The target is a glyoxalase, and the binder is a nanobody, a single antibody domain with three binding loops, CDR1 to CDR3.

Target sequence: MTDVSLITYTVTDLAAAKRFFGELIGAEPYADMPGYVGYRSGEIEIGLVPNAAKSEPDALPYWTVRDIAASVHALVDAGGTIVQEIRDVGYGLLVASVQDPNGAIVGLRQPPG

Starting nanobody: QVQLQESGGGLVQPGGSLRLSCAASGLTFGIYLESWYRQAPGKERELVATTLNIPSLIQYADSVKGRFTISRDNAKNTVSLQMNSLKPEDTAVYYCNLAVFPGGSESEYWGQGTQVTVSS

Predicted starting complex, target first:
């Protein structure tokens, strides 16, 4: 089963983003730390990530998949281009990202085991 | 149960180097915010360095920029803090912190601390 489970927003002003997304989502963050602010919106997590070096904010949806190698292969066969190869980002969590033919980027993540 | 074990503290002369390591066991998955904090006697605990796994991002306290480097060994699931050009002001107990998201409840874990002493 494949579902969008996380959308990350890389932002230059975390305090402003907290006010904006807090209002939009209508809930308190489940995490409110200097390096990450997280909200739950239904079944989806919304992560605010500060990065002062970023010139433009971006949003990246992550799809949770059972078999990230198979998913990447299928997306490439469907015309996608790999942006980030499959990698372990700690504790056995695998991630990748693929760009669609129109330029949109999606993230994939496979939980350990 | 997630457990964090710090190592690498000790006594060092000013200008010296130490490398702290933090190993985690009791795996969970998610967004990991891994940090080093320190607390000097009579002072409040302060953030030293932090790394986020998704997206990959690193931040440092101004007082340690250019001298300390946080890094991660994904094969060993360890987070390290390389501390160079140490000063007496860096003397503190250093704590490893792991915050794991998702879940409805917060999942934050602390190590027991490792002493770093910088003195001539």
């Amino acid at each position: 089963m494949t579902d969008v489970s996380l959308i990350t927003y890389t932002v230059t002003d975390l305090a402003a983003a907290k006010r904006f997304f807090g209002e939009l989502i209508g809930a308190e963050p489940y995490a409110d730390m200097p390096g990450y602010v997280g909200y739950r919106s239904g079944e989806i997590e919304i992560g605010l990530v500060p990065n002062a070096a970023k010139s433009e904010p971006d949003a990246l949806p992550y799809w949770t998949v059972r078999d990230i190698a198979a998913s990447v292969h299928a997306l490439v066969d469907a015309g996608g281009t790999i942006v980030q190869e499959i990698r372990d980002v700690g504790y056995g969590l695998l991630v990748a990202s693929v760009q669609d033919p129109n330029g949109a980027i999606v993230g994939l993540r496979q939980p350990p085991g | 149960q997630v457990q964090l074990q710090e190592s690498g503290g000790g006594l060092v002369q000013p200008g010296g180097s130490l490398r702290l390591s933090c190993a985690a066991s009791g795996l969970t998955f998610g967004i990991y915010l891994e940090s080093w904090y320190r607390q000097a006697p009579g002072k409040e605990r302060e953030l030293v360095a932090t790394t986020l796994n998704i997206p990959s991002l690193i931040q440092y306290a101004d007082s340690v920029k250019g001298r300390f480097t946080i890094s991660r060994d994904n094969a060993k699931n360890t987070v390290s803090l390389q501390m160079n050009s140490l000063k007496p002001e860096d003397t503190a107990v250093y704590y490893c912190n792991l915050a794991v998201f998702p879940g409805g409840s917060e999942s934050e874990y602390w190590g027991q601390g490792t002493q770093v002493t910088v003195s001539s």

The site is made of β-strands and neighbouring loops. It offers aromatic rings such as Tyr36, Tyr62 and Tyr91, aliphatic side chains such as Met33, Val49 and Val89, and charges such as Arg40 and Glu45. Numbering is sequential along each chain rather than by an antibody scheme, and every replacement is in the binder. All structures and binding outcomes here are computed, not measured.

## Trial 1: positions 103 and 106

What is your call on p.Gly103Ala + p.Glu106Asp: keep, cut or indifferent? Indifferent; predicted binding is about flat, so the start remains the running best. CDR3 loses the backbone hydrogen bond from Gly103 to target Arg40 and a glancing contact with target Tyr30. Binder Asn53 gains a bond to the backbone of target Val89, which may compensate.

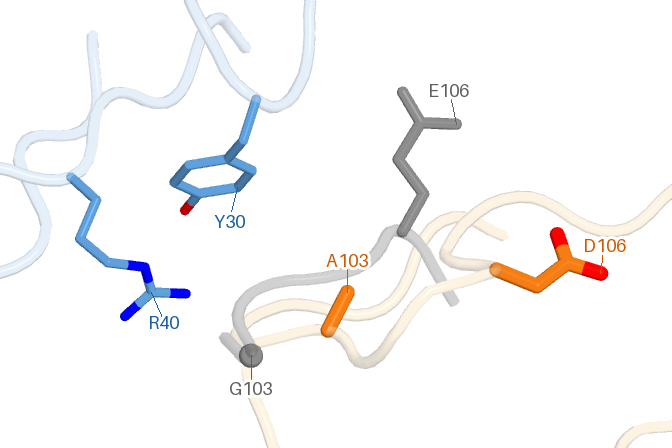
p.Gly103Ala + p.Glu106Asp near target Tyr30 and Arg40, with old side chains gray, new ones orange and target residues blue. Dashes in these pictures mark polar contacts in a single prediction; the description keeps to bonds found in a majority of the models.

## Trial 2: positions 55 and 56

Does p.Pro55Leu + p.Ser56Asp improve complementarity with the target? Yes, predicted binding improves, and both carry forward. In CDR2, Leu55 rests on target Thr8 and Val49 as proline did, while Asp56 just reaches the oppositely charged target Arg87. Binder Ile54 gains a backbone hydrogen bond to target Tyr62, perhaps because the loop is freer without proline.

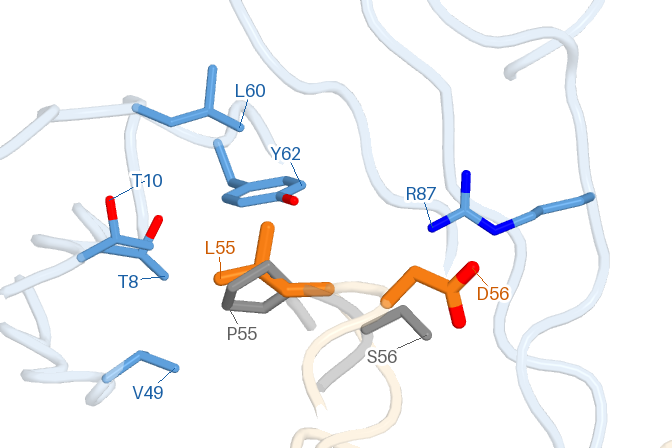
p.Pro55Leu + p.Ser56Asp near target Thr8, Val49, Tyr62 and Arg87.

## Trial 3: positions 31 and 53

Imagine the running best with p.Ile31Gln + p.Asn53Phe. How would its affinity compare? It is predicted to be far lower, and the pair is dropped. No reliable bound arrangement emerges. Ile31 lay against target Leu6 and Tyr36, and Asn53 against target Val89, so the longer glutamine or bulky phenylalanine may not fit.

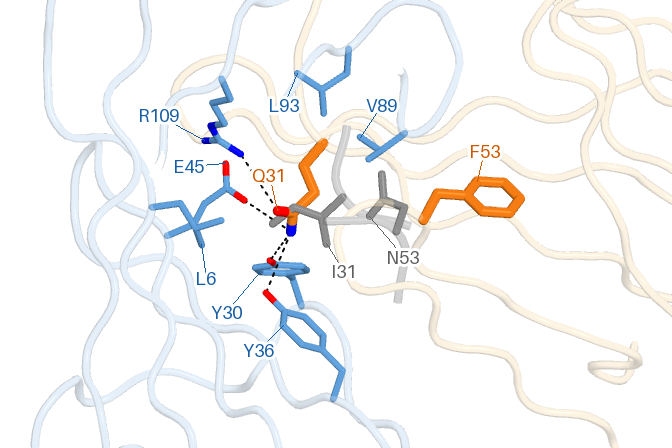
p.Ile31Gln + p.Asn53Phe near target Leu6, Tyr36 and Val89.

## Trial 4: positions 54 and 108

Does p.Ile54Val + p.Glu108Arg make the binder stickier? No, it is predicted to be much less sticky, and neither stays. The complex cannot be modelled with confidence. Valine shortens a side chain that leaned on target Tyr62, and arginine reverses a charge near target Met33; either could be responsible.

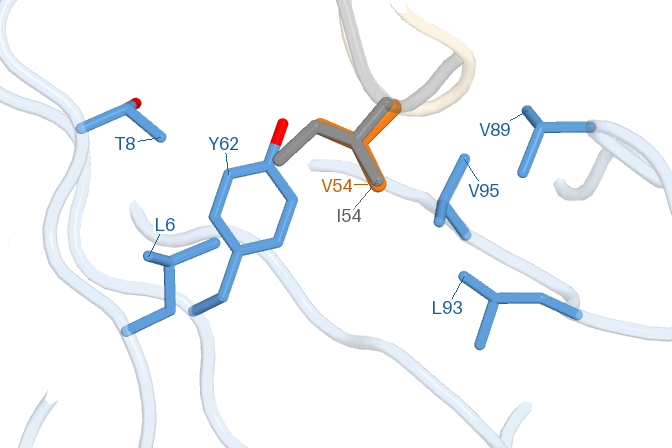
p.Ile54Val near target Tyr62, Val89 and Val95.

## Trial 5: positions 28 and 30

Would you keep p.Thr28Met + p.Gly30Met, cut it or shrug? Cut it; predicted binding worsens. Binder Met28 reaches target Pro112, and binder Met30 meets target Leu93, Arg109 and Pro111. However, binder Phe29 loses both prolines, suggesting that the new side chains displace a better-fitting ring in CDR1.

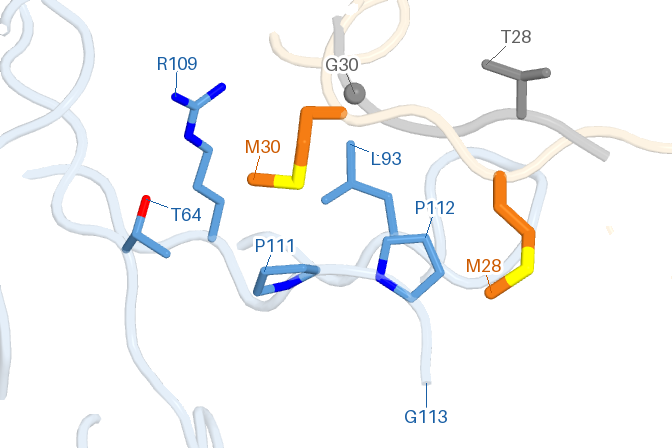
p.Thr28Met + p.Gly30Met near target Leu93, Arg109, Pro111 and Pro112.

## Trial 6: positions 29 and 59

Does p.Phe29Leu + p.Gln59Trp give a better fit to the target? No, predicted binding worsens sharply, and both are discarded. Leu29 still touches target Pro111 and Pro112, but lacks the flat aromatic face that pairs well with proline. Trp59 trades target Pro50 for Pro34 and Gly35, and its bulk may explain why binder Leu33, Leu52 and Leu57 lose contacts.

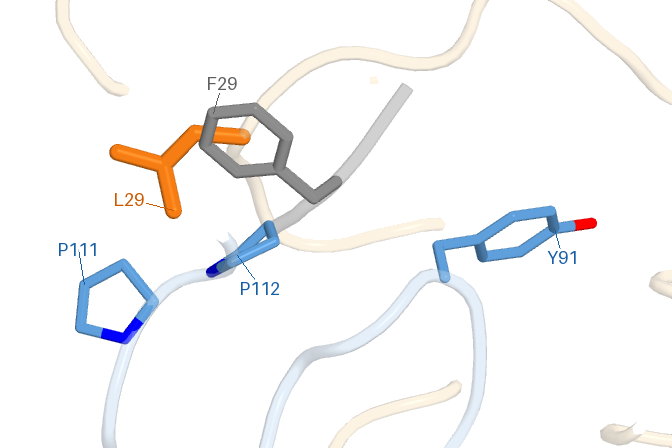
p.Phe29Leu near target Tyr91, Pro111 and Pro112.

## Trial 7: positions 28, 29, 55 and 106

Picture p.Thr28Ser + p.Phe29Tyr + p.Leu55Met + p.Glu106Ala on the running best. Where would its affinity fall? Higher, by prediction, and all four carry forward. Tyr29 keeps the target prolines and adds target Tyr91 and Leu93, while Ala106 adds target Tyr30 to its contact with Ala31. Ser28 and Met55 keep their predecessors' partners. Broader packing plausibly helps, though no single replacement can be credited.

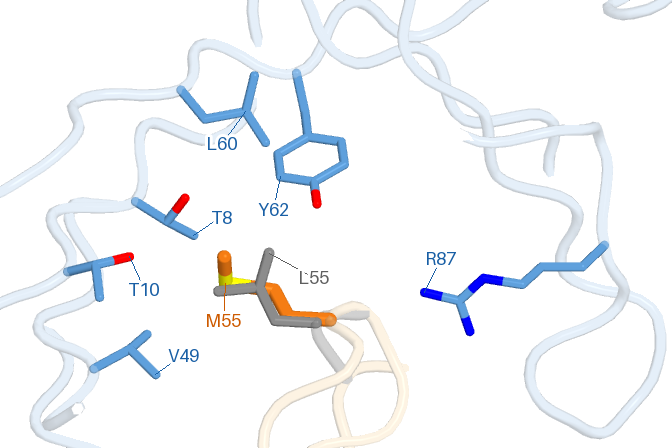
p.Leu55Met near target Thr8, Thr10 and Val49.

## Trial 8: positions 58 and 102

Is the binder stickier with p.Ile58Thr + p.Pro102Leu? Yes, it is predicted to be stickier, and becomes the running best. Neither position touches the target consistently, before or after, so direct contacts do not explain this. Removing proline may reshape CDR3, where Gly104 gains a backbone hydrogen bond to target Glu45.

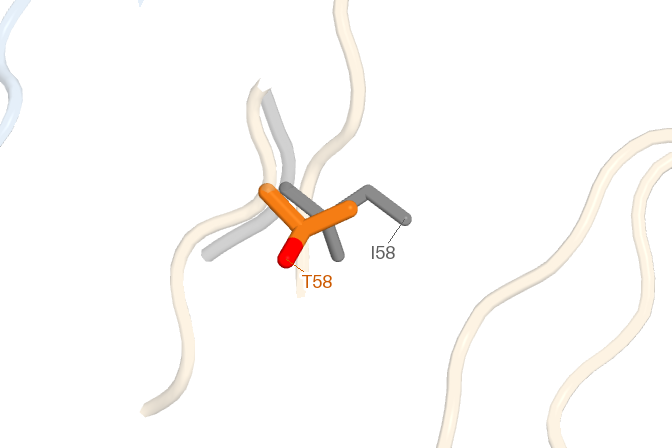
p.Ile58Thr, with no target residue close enough to be drawn.

## Trial 9: positions 55 and 105

Keep, cut or indifferent: where do you put p.Met55Pro + p.Ser105Lys? Indifferent; computed binding hardly moves, and the running best stands. Pro55 holds target Thr8 and Val49 but gives up Thr10, and Lys105 only grazes target Tyr30, as serine did. Binder Ile54 loses its hydrogen bond to target Tyr62 while settling against Val89 and Val95, possibly an even trade.

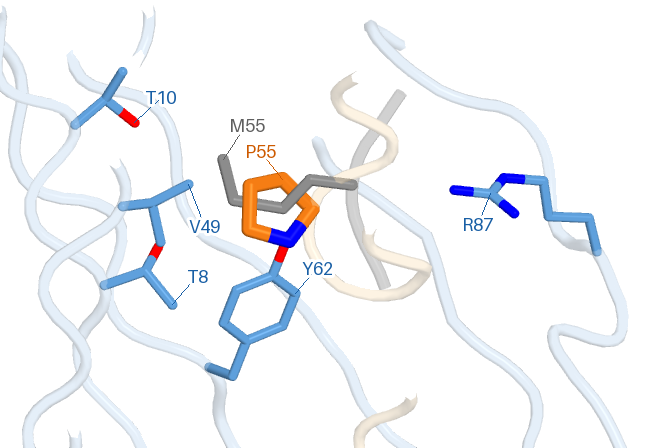
p.Met55Pro near target Thr8, Thr10 and Val49.

## Trial 10: positions 30 and 104

Does p.Gly30Asn + p.Gly104Thr improve the match between the surfaces? No, predicted binding worsens, and the pair is set aside. Asn30 merely brushes target Leu93, as glycine did. Thr104 meets target Arg40, but the backbone bond to target Glu45 disappears. Glycine permits backbone angles that other residues resist, which either loop may need.

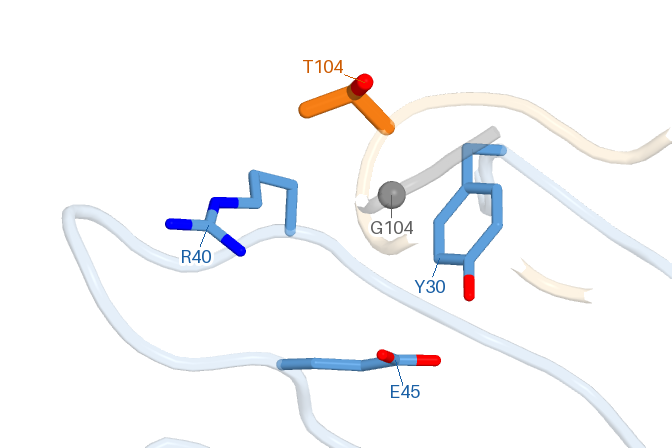
p.Gly104Thr near target Tyr30, Arg40 and Glu45.

## Trial 11: positions 32 and 105

Suppose the running best carries p.Tyr32Ile + p.Ser105Lys. How does its affinity compare? Predicted affinity is higher, and both are retained. Ile32 lies against target Tyr91 as tyrosine did, and Lys105 still skims target Tyr30. Binder Ile31 regains target Tyr36, and Gly103 bonds to target Glu45. Lysine also appeared in the flat trial 9, which points toward Ile32 without isolating it.

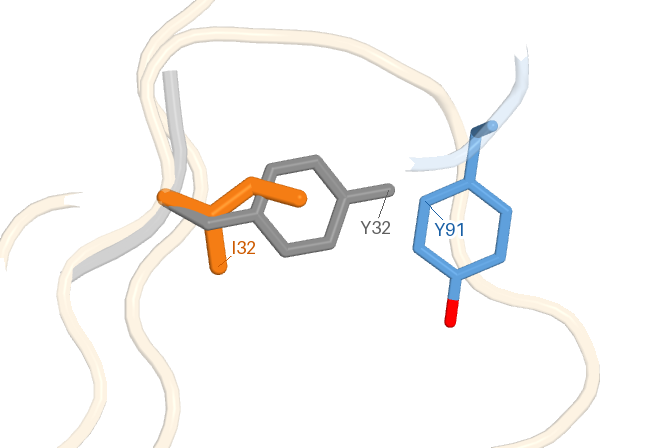
p.Tyr32Ile beside target Tyr91.

## Trial 12: positions 33 and 104

Will p.Leu33Tyr + p.Gly104Asn make the binder stickier? No, it is modelled as far less sticky, and both are dropped. Binder Tyr33 adds target Tyr36 to its contacts with Met33 and Gly35, but position 104 loses its bond to target Glu45. Binder Tyr29, Ile54 and Met55 also shed contacts, as though the added bulk unseats the binder.

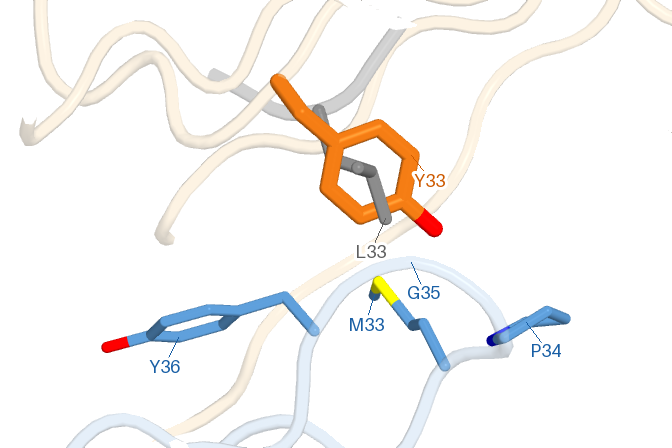
p.Leu33Tyr near target Met33, Gly35 and Tyr36.

## Trial 13: positions 31 and 57

How would you call p.Ile31Thr + p.Leu57Thr: keep, cut or indifferent? Keep; predicted binding improves, giving a new running best. Thr31 retains target Tyr36 and releases Leu6, while Thr57 leaves target Val49 for Ala52 and retains Asn51. Binder Asp56 exchanges a salt bridge with target Arg87 for backbone hydrogen bonds with target Ala53 and Glu56. Smaller side chains may let CDR2 nestle against this target loop.

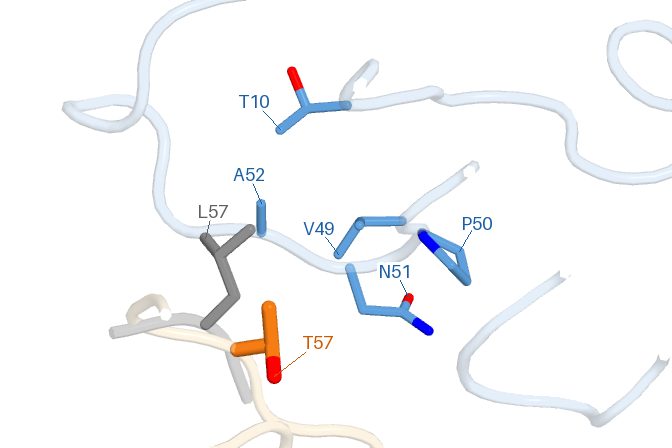
p.Leu57Thr near target Val49, Asn51 and Ala52.

## Trial 14: positions 52 and 105

Does p.Leu52Ile + p.Lys105Ser improve complementarity? No, predicted binding is about unchanged, and neither is adopted. Binder Ile52 keeps target Tyr36 but loses Val49, and position 105 remains at the fringe of target Tyr30. Both positions seem to tolerate these replacements.

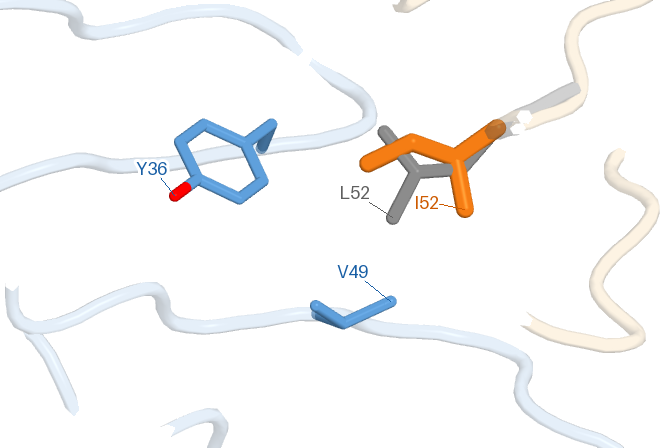
p.Leu52Ile near target Tyr36 and Val49.

## Trial 15: positions 31, 56, 104 and 105

Consider p.Thr31Met + p.Asp56Met + p.Gly104Asn + p.Lys105Asp. How would affinity compare with the running best? It is computed to be far lower, so none is kept. Binder Met31 adds target Leu6 and Asn104 meets target Arg40, but Met56 loses the bonds to target Ala53 and Glu56, a plausible cost. Asp105 only grazes target Tyr30, and binder Gly103 loses its bond to target Glu45.

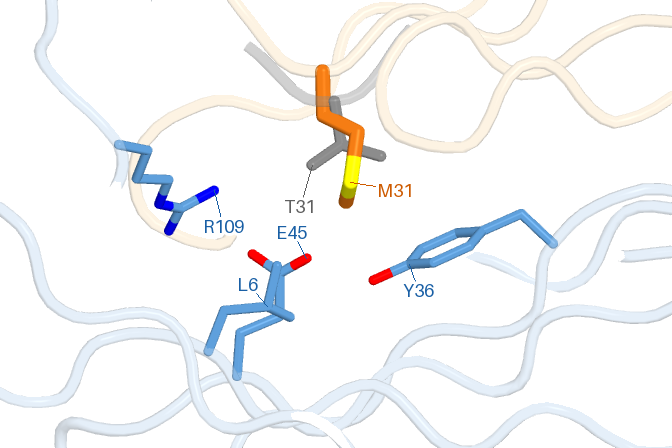
p.Thr31Met near target Leu6 and Tyr36.

## Trial 16: positions 27 and 103

Does p.Leu27Asp + p.Gly103Pro make for a stickier binder? No, a much less sticky one is predicted, and the pair is cut. Asp27 abandons the ring of target Tyr91, which suited the nonpolar leucine. Pro103 touches target Glu45 but has no backbone NH to donate, and glycine's hydrogen bond is gone. Either loss could matter.

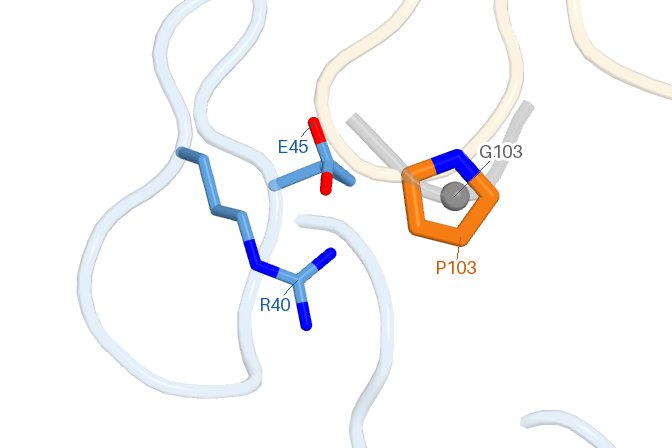
p.Gly103Pro near target Arg40 and Glu45.

## Trial 17: positions 54 and 104

Is p.Ile54Asn + p.Gly104Tyr one to keep, cut or shrug at? Cut; predicted binding worsens greatly. Asn54 keeps the backbone bond to target Tyr62 but loses the packing there and the bond to target Arg87. Binder Asp56 lets go of target Ala53 and Glu56. Tyr104 gains contacts with target Arg40, Glu43 and Glu45, apparently too little to offset the disturbed CDR2.

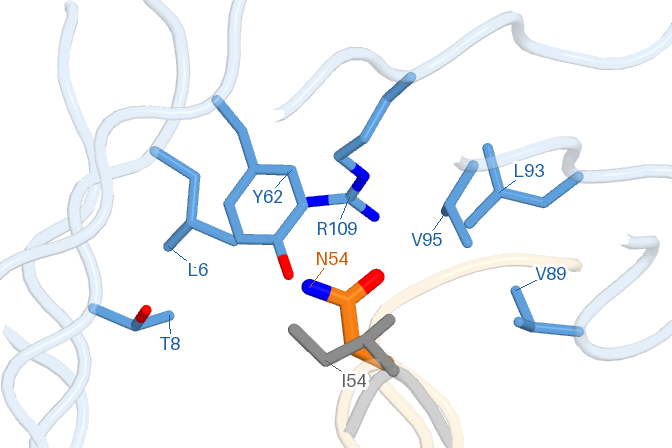
p.Ile54Asn near target Tyr62, Val89 and Val95.

## Trial 18: positions 29, 53, 55 and 104

Does p.Tyr29Asn + p.Asn53Leu + p.Met55Lys + p.Gly104Tyr improve the interface? No, modelled binding is far worse, and all are discarded. Lys55 forms a salt bridge with target Glu56, and Tyr104 bonds to the backbone of target Glu43 and Ile44. Yet Asn29 scarcely reaches the target prolines, Leu53 cannot reproduce asparagine's bond to target Val89, and binder Ile54 loses its backbone bonds. These losses seem to outweigh the new polar contacts.

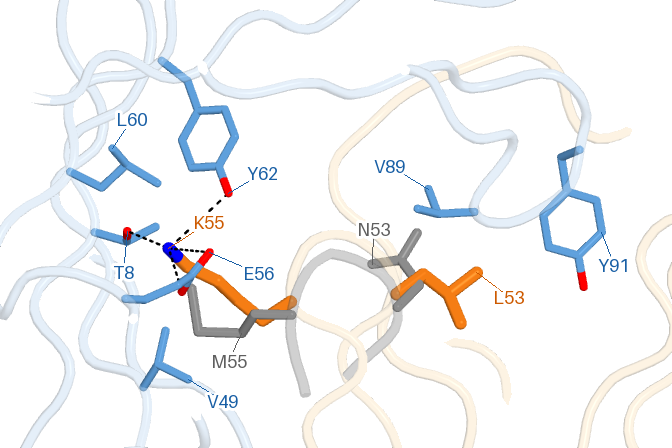
p.Asn53Leu + p.Met55Lys near target Thr8, Glu56, Tyr62 and Val89.

## Trial 19: positions 29, 33, 54 and 56

Imagine the running best with p.Tyr29Arg + p.Leu33Thr + p.Ile54Gly + p.Asp56Glu. What happens to affinity? It is predicted to fall steeply, and none is retained. No trustworthy complex emerges. The replacements remove the ring on the target prolines, shrink the side chains on target Met33 and Tyr62, and lengthen the one by target Ala53, so blame cannot be assigned.

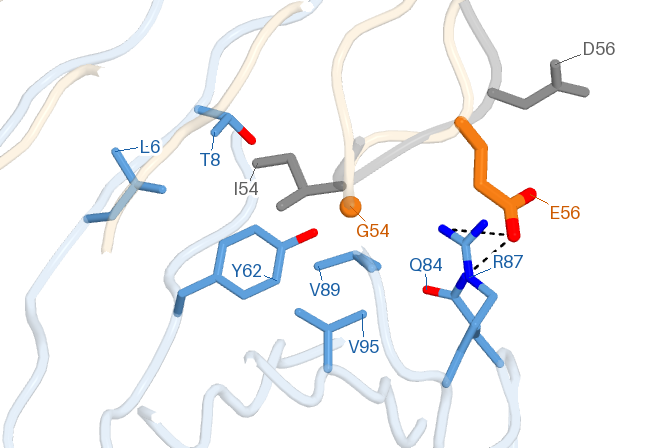
p.Ile54Gly + p.Asp56Glu near target Tyr62, Arg87 and Val89.

## What the target wants

The overall best is the design from trial 13, which also carries the replacements of trials 2, 7, 8 and 11. It is predicted to bind far better than the start, with a confidently modelled interface.

Final nanobody: QVQLQESGGGLVQPGGSLRLSCAASGLSYGTILESWYRQAPGKERELVATTLNIMDTTQYADSVKGRFTISRDNAKNTVSLQMNSLKPEDTAVYYCNLAVFLGGKASEYWGQGTQVTVSS

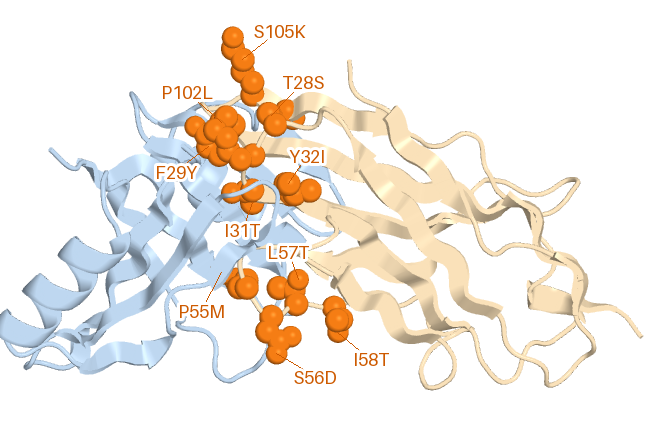
The final complex, with the target pale blue, the binder pale orange and side chains that differ from the start as orange spheres.

Replacements always came in groups, so each preference is an inference. In CDR1, the predictions favor an aromatic ring at position 29 against target Pro111 and Pro112, nonpolar Leu27 and Ile32 around target Tyr91, compact Thr31 by target Tyr36, and Leu33 on target Met33. Framework Asn74 and Asn77, never varied, bond to the backbone of target Asp88 and Tyr91.

In CDR2, they favor Asn53 bonding to target Val89, Ile54 against target Tyr62, and a nonpolar residue at 55 over target Thr8 and Val49. Short, polar Asp56 and Thr57 suit the target loop from Asn51 to Glu56. In CDR3, the untested Phe101 rests on target Tyr30, Met33 and Tyr36, and Gly103 bonds to target Glu45, while position 105 accepts serine or lysine.

The predictions argue against replacing binder Gly30, Gly104 or Ile54, losing the ring at 29, placing long side chains at 31, or gaining new contacts at the expense of the established fit.